# A nanobody against ribosomal protein bS6

A glutamate juts from a helix of the small ribosomal subunit protein bS6 from Cytophagales, with acidic neighbours on one side and a valine, an alanine and lysines on the other. The binder facing it is a 113-residue nanobody. All structures and effects described here come from computation, not from experiment.

Target sequence: MNHYETVFILNPVLAEEQSKDAVEKFVKVLAKANATVVNTEHWGLKKMAYPIQNKSTGYYNLIEFTAAPEVVSTLETEFRRDESVMRFLTVAQDKHFQEYAERRRNGEFNRAKEAPKERKRNEKAAI

Starting nanobody: EVQLVESGGGVVQPGGSLRLSCVASRIDFSAKSFAWYRQTPGNQRDWLATILRKGDTDYADSVKGRFTVSRDNAKNTVYLQMNSLRPEDTALYYCRDPYSPYWGQGTLVTVSS

The two are predicted to dock like this:
């Protein structure tokens, strides 16, 4: 069993109830595949790094889960089949990322952070 | 704190029926989906069925047509009606909020002649 997180971006034209239905569907996909959900987060409407289908925003959602590696392929197939999913990214969490994710879940981060990965890169660029 | 308490397990003959209950507390039950799993010794838990917050259901092929999941939002309870039970259905049965990593103690079902 490996640790993963997936971020997926839903079409901003969805009503809130439709977004909940989509997240519920993907949680069901994971449950059927015997994955264990660790955490879900709804990050709300956010600006994307580049437009998709002439849209510059989307509803960002995070699911942290543990699963056998083949479950990722199952989940991403369902993401690709869903017209409301504009983009997704699934990453494995190594030991250090798992520690970071634990702290994020516990609310240990500063209010100023929107995307912790982005802040690390910005610090390098400031030089 | 979310608590899910499974009950209704017991010993039944092959071909028999049993209804399991899962009572939830300290959650907004009507806003949640729920899933049933089972586990035999030495194996991981297997997903059996899901009921979504709006009532839609889905089943594993191994139980489709024999098991029925339902919910009663007024009683904060999920049910698993198990019909045409077989010896291979002998397991510890769990209900779970699939958004949560927590597991209850489960309820034991034994199907034997």
């Amino acid at each position: 069993m490996n640790h993963y997180e997936t971020v997926f971006i839903l079409n901003p034209v969805l009503a809130e109830e439709q977004s909940k239905d989509a997240v519920e569907k993907f949680v069901k996909v994971l449950a059927k595949a015997n994955a264990t959900v660790v955490n879900t987060e709804h990050w709300g409407l956010k600006k994307m790094a580049y437009p998709i289908q002439n849209k510059s925003t989307g509803y960002y959602n995070l699911i942290e889960f543990t699963a056998a590696p083949e479950v990722v392929s199952t989940l991403e197939t369902e993401f690709r089949r869903d017209e409301s999913v504009m983009r997704f990214l699934t990453v494995a969490q190594d030991k250090h990322f798992q520690e970071y994710a634990e702290r994020r879940r516990n609310g240990e981060f500063n209010r100023a952070k929107e995307a912790p990965k982005e802040r690390k890169r910005n610090e390098k660029a400031a030089i | 704190e979310v608590q899910l308490v499974e009950s209704g397990g017991g010993v039944v003959q092959p071909g028999g029926s049993l209804r399991l209950s899962c009572v939830a507390s300290r959650i907004d039950f009507s806003a949640k989906s729920f899933a049933w799993y089972r586990q035999t010794p030495g194996n991981q838990r297997d997903w059996l069925a899901t009921i979504l917050r709006k009532g839609d259901t889905d089943y594993a092929d191994s139980v489709k047509g024999r098991f029925t999941v339902s919910r009663d939002n007024a009683k904060n309870t999920v049910y698993l009606q198990m019909n045409s039970l077989r010896p291979e259905d002998t397991a510890l049965y769990y209900c779970r909020d699939p958004y949560s990593p927590y597991w209850g103690q489960g309820t034991l079902v034994t199907v034997s002649s």

Numbering is sequential along each chain, with no antibody scheme applied. The glutamate is the target's E24. In the starting model, the binder's CDR2 meets the target's acidic E17, D21 and E24 and its basic K28 and K32, while CDR3 covers target V27 and reaches a neighbouring strand. All mutations are in the binder, and each trial is compared with the running best, initially the starting design.

## Trial 1: R53->Y/R96->Q/S100->F

R53 in CDR2 forms salt bridges with target E17, D21 and E24 and lies against K20, while R96 and S100 in CDR3 only graze the strand around target V37. Predicted affinity decreases sharply, and the variant has no reliable binding position. Tyrosine cannot replace arginine's charge, a plausible cause, though the CDR3 mutations may contribute.

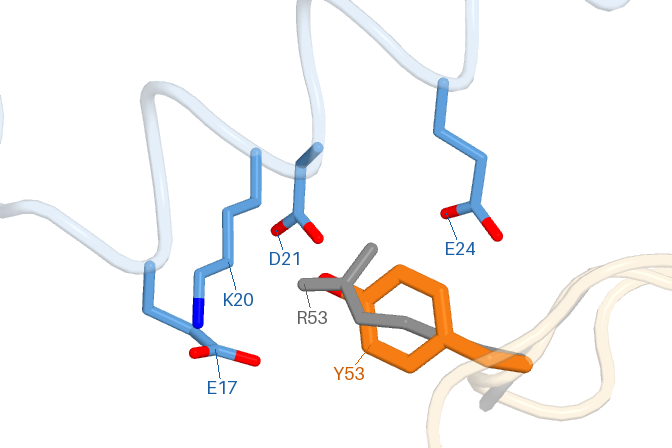
R53->Y overlaid on the earlier pose near target E17, K20, D21 and E24, with the old side chain gray, the new one orange and target residues blue. In every panel, a dashed line is a polar contact in that particular model; the text counts only contacts that most of the models share.

## Trial 2: R53->N/R96->S/P98->F

Alongside R53 and the peripheral R96, this trial changes P98, which rests on target V27 from CDR3. The set is expected to reduce affinity greatly, and no convincing complex emerges. Asparagine is probably too short and neutral for the acidic patch, and phenylalanine may crowd the helix.

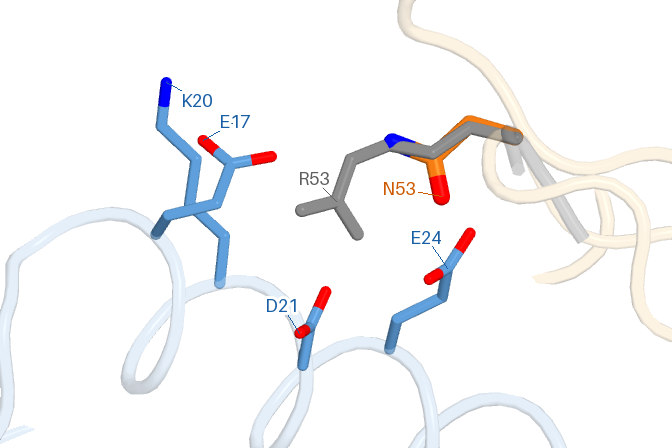
R53->N overlaid on the earlier pose beside target E17, K20, D21 and E24.

## Trial 3: L52->V/K54->Q/D58->E

In CDR2, L52 leans on target E24, K54 pairs with E17 and D21, and D58 pairs with K28 and K32. Predicted affinity decreases steeply, leaving the new contacts uncertain. Glutamine gives up a charge, while valine and glutamate alter reach, and any of these could matter.

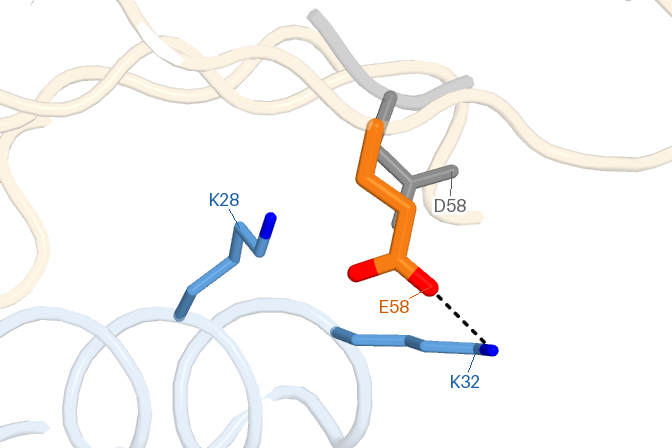
D58->E beside target K28 and K32.

## Trial 4: R53->Q/Y99->V

R53 faces the acidic patch, and Y99 in CDR3 covers target V27 and T40 while hydrogen bonding to the E24 backbone. A large decrease in predicted affinity follows, with no trustworthy placement. Removing a charge and an aromatic ring together may loosen the hold of both loops.

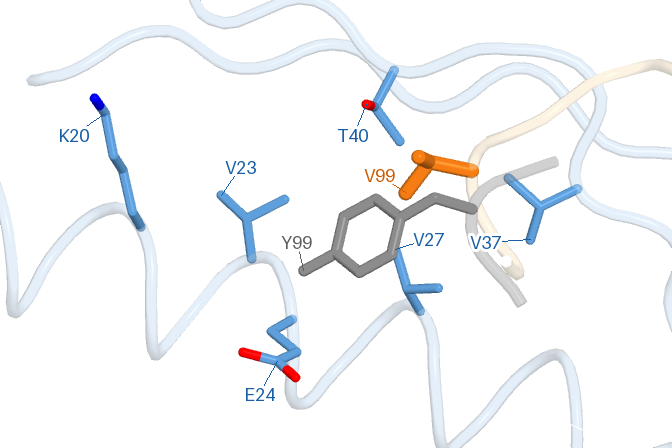
Y99->V among target V23, E24, V27, V37 and T40.

## Trial 5: S33->K/R96->Q/S100->F

S33 in CDR1 sits against target E24, while R96 and S100 skim the strand. This combination is expected to reduce affinity severely, and the docking becomes uncertain. Lysine complements glutamate in charge but may not fit where serine does. The other mutations also appear in trial 1, so they remain suspects.

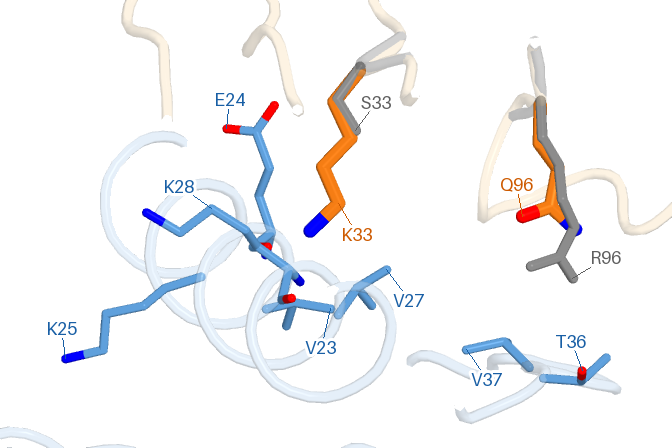
S33->K/R96->Q overlaid on the earlier pose near target E24, K28, T36 and V37.

## Trial 6: S33->N/D58->Q/Y99->K

S33 touches target E24, D58 pairs with the target lysines, and Y99 lies over V27. Predicted affinity decreases heavily, and the model cannot settle on an arrangement. Plausibly, glutamine forfeits the ion pairs and lysine puts a charge on a nonpolar surface.

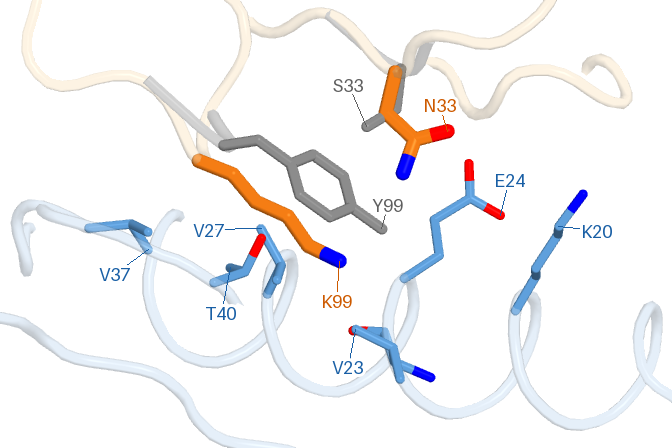
Y99->K/S33->N overlaid on the earlier pose near target E24, V27 and T40.

## Trial 7: R53->S/Y99->D

The arginine at the target's acidic patch and the tyrosine over its V27 both become small polar residues. The pair is expected to reduce affinity by a wide margin, with no dependable interface left. Serine cannot form salt bridges, and aspartate may be repelled by target E24.

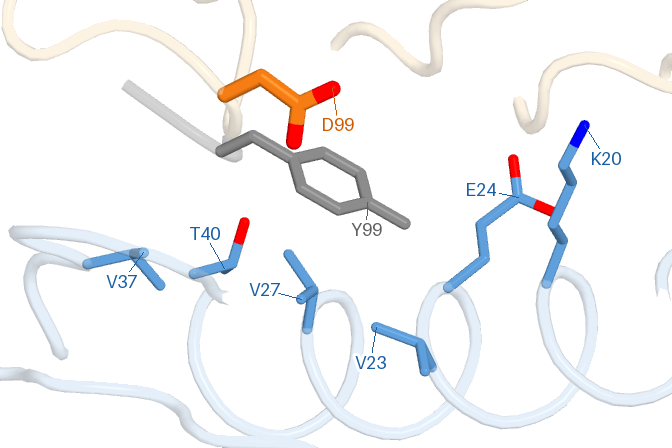
Y99->D overlaid on the earlier pose near target V23, E24, V27 and T40.

## Trial 8: S33->N/L52->Q

Both S33 and L52 press against target E24. Predicted affinity decreases markedly, and the binder's position is unresolved. Since no charged residue is replaced, the result suggests that close fit around E24 matters in its own right.

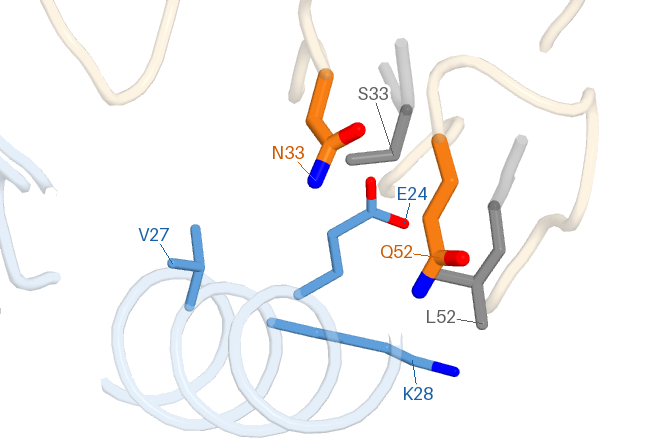
L52->Q/S33->N beside target E24, V27 and K28.

## Trial 9: D58->N/P98->R/P101->D

D58 engages target K28 and K32, P98 meets V27, and P101 in CDR3 brushes T36 to V38. Again predicted affinity decreases greatly, without a credible complex. Asparagine lacks the negative charge, and swapping both prolines for charged residues may reshape CDR3.

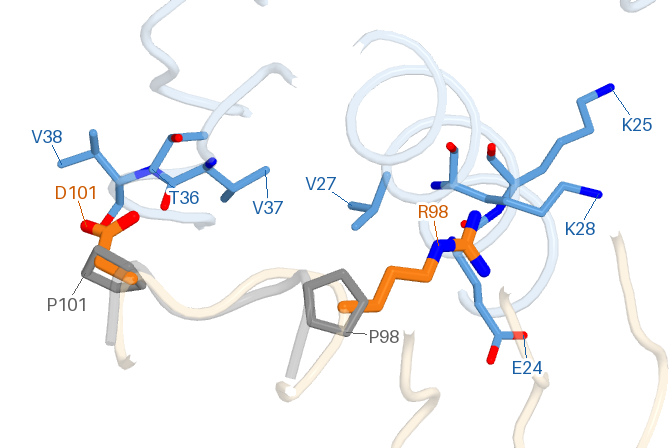
P98->R/P101->D overlaid on the earlier pose near target V27, K28, V37 and V38.

## Trial 10: R53->F/D58->S/Y99->L

R53 and D58 pair with the target's acidic and basic patches respectively, and Y99 spans its V27 and T40. These mutations are expected to reduce affinity drastically, and no firm pose is found. Leucine stays hydrophobic, but the loss of charge pairing at both patches could outweigh that.

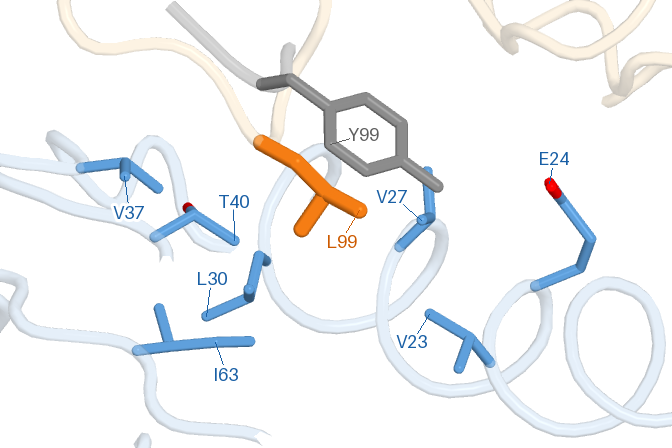
Y99->L among target V23, V27, L30, V37 and T40.

## Trial 11: R53->K/D58->E/P98->W

Here the salt-bridging R53 and D58 keep their charges, while P98, on target V27, grows into a large ring system. Predicted affinity decreases sharply, and the contacts cannot be assigned reliably. Tryptophan may simply be too big, or the salt bridges may need the original side-chain geometry.

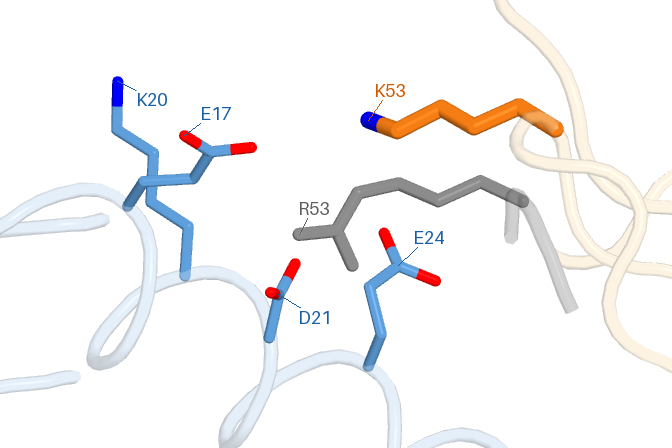
R53->K beside target E17, K20, D21 and E24.

## Trial 12: R53->S/D58->T/Y99->H

This trial revisits the charge pairs of R53 and D58 and the contact of Y99 with target V27. The result is a large decrease in predicted affinity and an ill-defined complex. Histidine keeps a ring, but neither serine nor threonine can supply the missing charges, which may explain the loss.

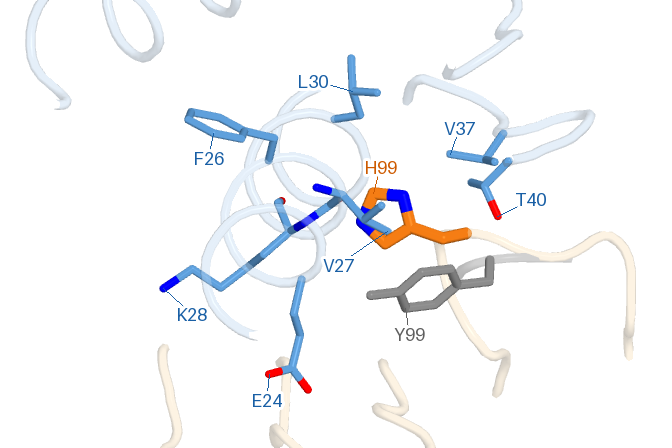
Y99->H overlaid on the earlier pose near target E24, V27, V37 and T40.

## Trial 13: L52->H/P98->Q/Y99->Q

L52 rests on target E24, and P98 and Y99 share V27. The changes are expected to reduce affinity substantially, and the modelled placement is unreliable. More polar side chains probably make a poorer cover for the helix's nonpolar surface.

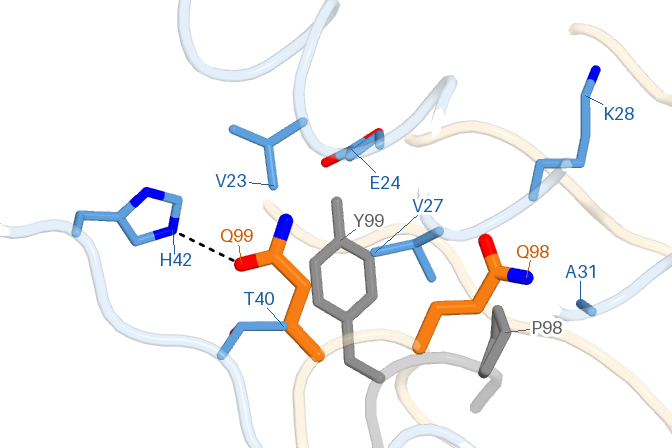
Y99->Q/P98->Q near target E24, V27, A31 and T40.

## Trial 14: S30->R/P98->A

S30 in CDR1 has no lasting contact with the target, whereas P98 touches V27. Predicted affinity increases, and this variant becomes the running best. R30 also makes no stable contact, and A98 only grazes target V27 and V37, so the contacts do not explain the gain. Removing proline might relax CDR3, or arginine might attract the acidic patch from a distance.

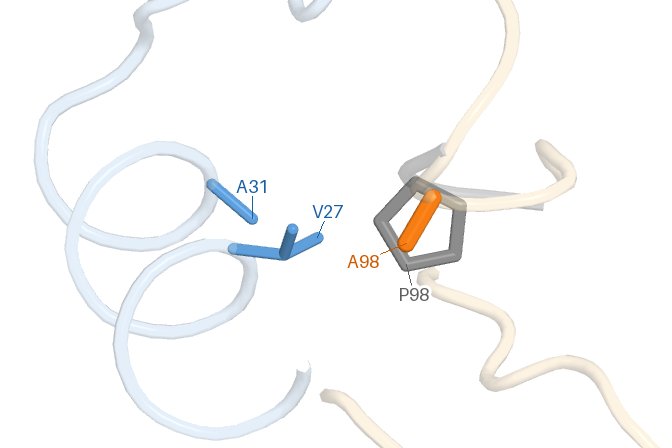
P98->A beside target V27 and A31.

## Trial 15: K32->R/S33->A/A98->V

The binder's own K32, in CDR1, makes no consistent contact, S33 abuts target E24, and A98 lightly touches V27 and V37. Together the mutations are expected to enhance affinity, and they join R30 in the running best.

R32 still makes no stable contact, A33 stays against target E24, and V98 now nestles against V27 and A31. Elsewhere, binder T50 loses touch with target K28. Binder D58 trades its salt bridge to K28 for simple packing, and keeps the one to target K32 while no longer packing there. Valine filling a small hydrophobic space is a likely benefit, though no variant isolates it.

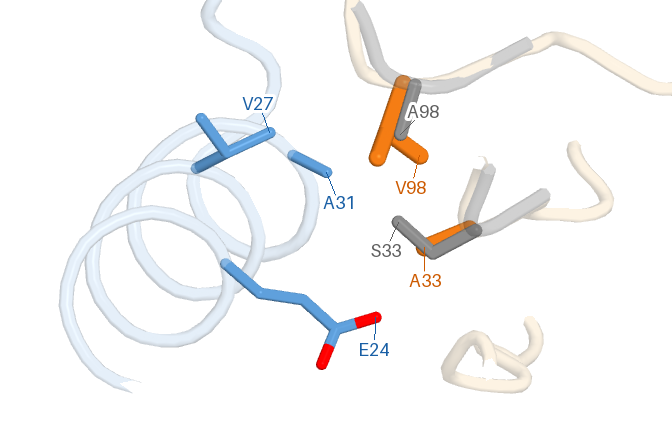
A98->V/S33->A beside target E24, V27 and A31.

## Trial 16: L52->N/R53->N

In the running best, L52 lies against target E24 and K28, and R53 still bridges to E17, D21 and E24. Predicted affinity decreases steeply, with no well-defined complex, so the running best stands. The asparagines probably sacrifice both nonpolar packing and charge pairing.

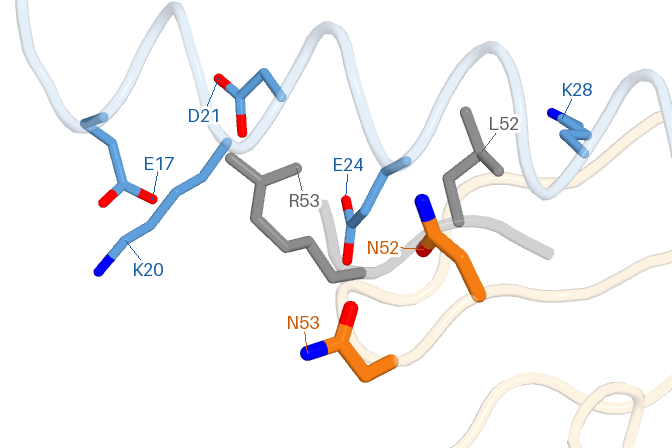
R53->N/L52->N near target E17, D21, E24 and K28.

## Trial 17: A33->E/L52->I

A33 and L52 flank target E24, and L52 also reaches K28. This pair is expected to reduce affinity greatly, and the binding position becomes doubtful. A glutamate beside E24 invites repulsion and crowding, though isoleucine's different branching could also disturb the fit.

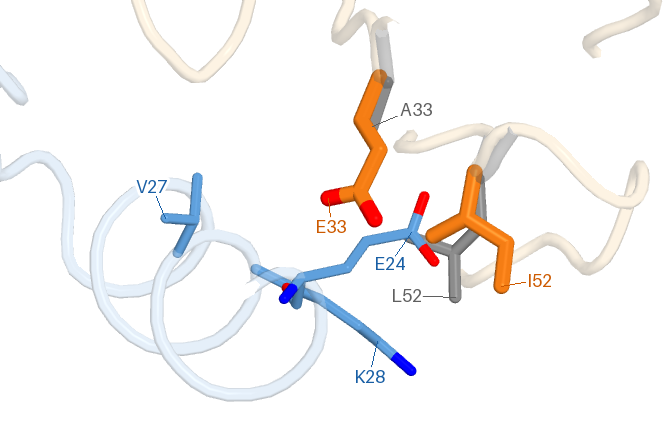
A33->E/L52->I overlaid on the earlier pose near target E24, V27 and K28.

## The final design

The best design overall comes from trial 15 and carries S30->R/K32->R/S33->A/P98->V. Its predicted affinity is far higher than at the start, and its interface is modelled with confidence.

Final nanobody: EVQLVESGGGVVQPGGSLRLSCVASRIDFRARAFAWYRQTPGNQRDWLATILRKGDTDYADSVKGRFTVSRDNAKNTVYLQMNSLRPEDTALYYCRDVYSPYWGQGTLVTVSS

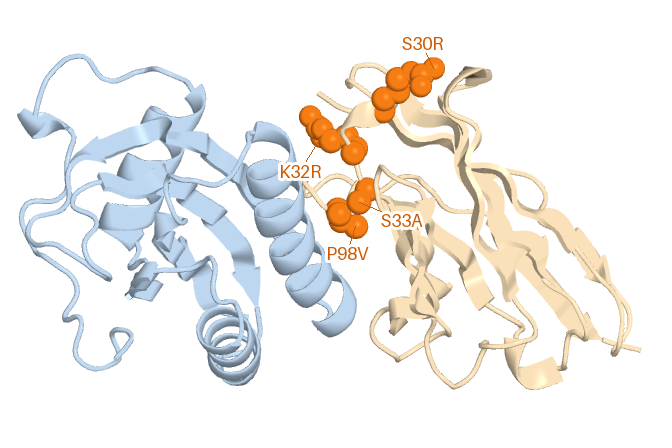
The whole final complex, with the target pale blue, the binder pale orange and side chains that differ from the start as orange spheres.

## What this target wants

The predictions favor positive side chains at binder positions 53 and 54, with arginine reaching target E17, D21 and E24 and lysine reaching E17 and D21. They also favor aspartate at 58, facing target K28 and K32. Around target E24, they prefer a small residue at 33 and leucine at 52.

In CDR3, the preference is for a compact hydrophobic residue at 98, over target V27 and A31, and tyrosine at 99, against V27. Binder P101 meets target V38, while framework Y37 hydrogen bonds to the backbone of target A31 and W47 contacts target K32 and N34.

The predictions argue against removing the CDR2 charges, enlarging position 33, putting bulky or polar residues at 98, and replacing L52 or Y99. Even conservative swaps appear in poorly scoring variants. Because every trial combines mutations, these preferences are inferences from a pattern rather than tests of single residues.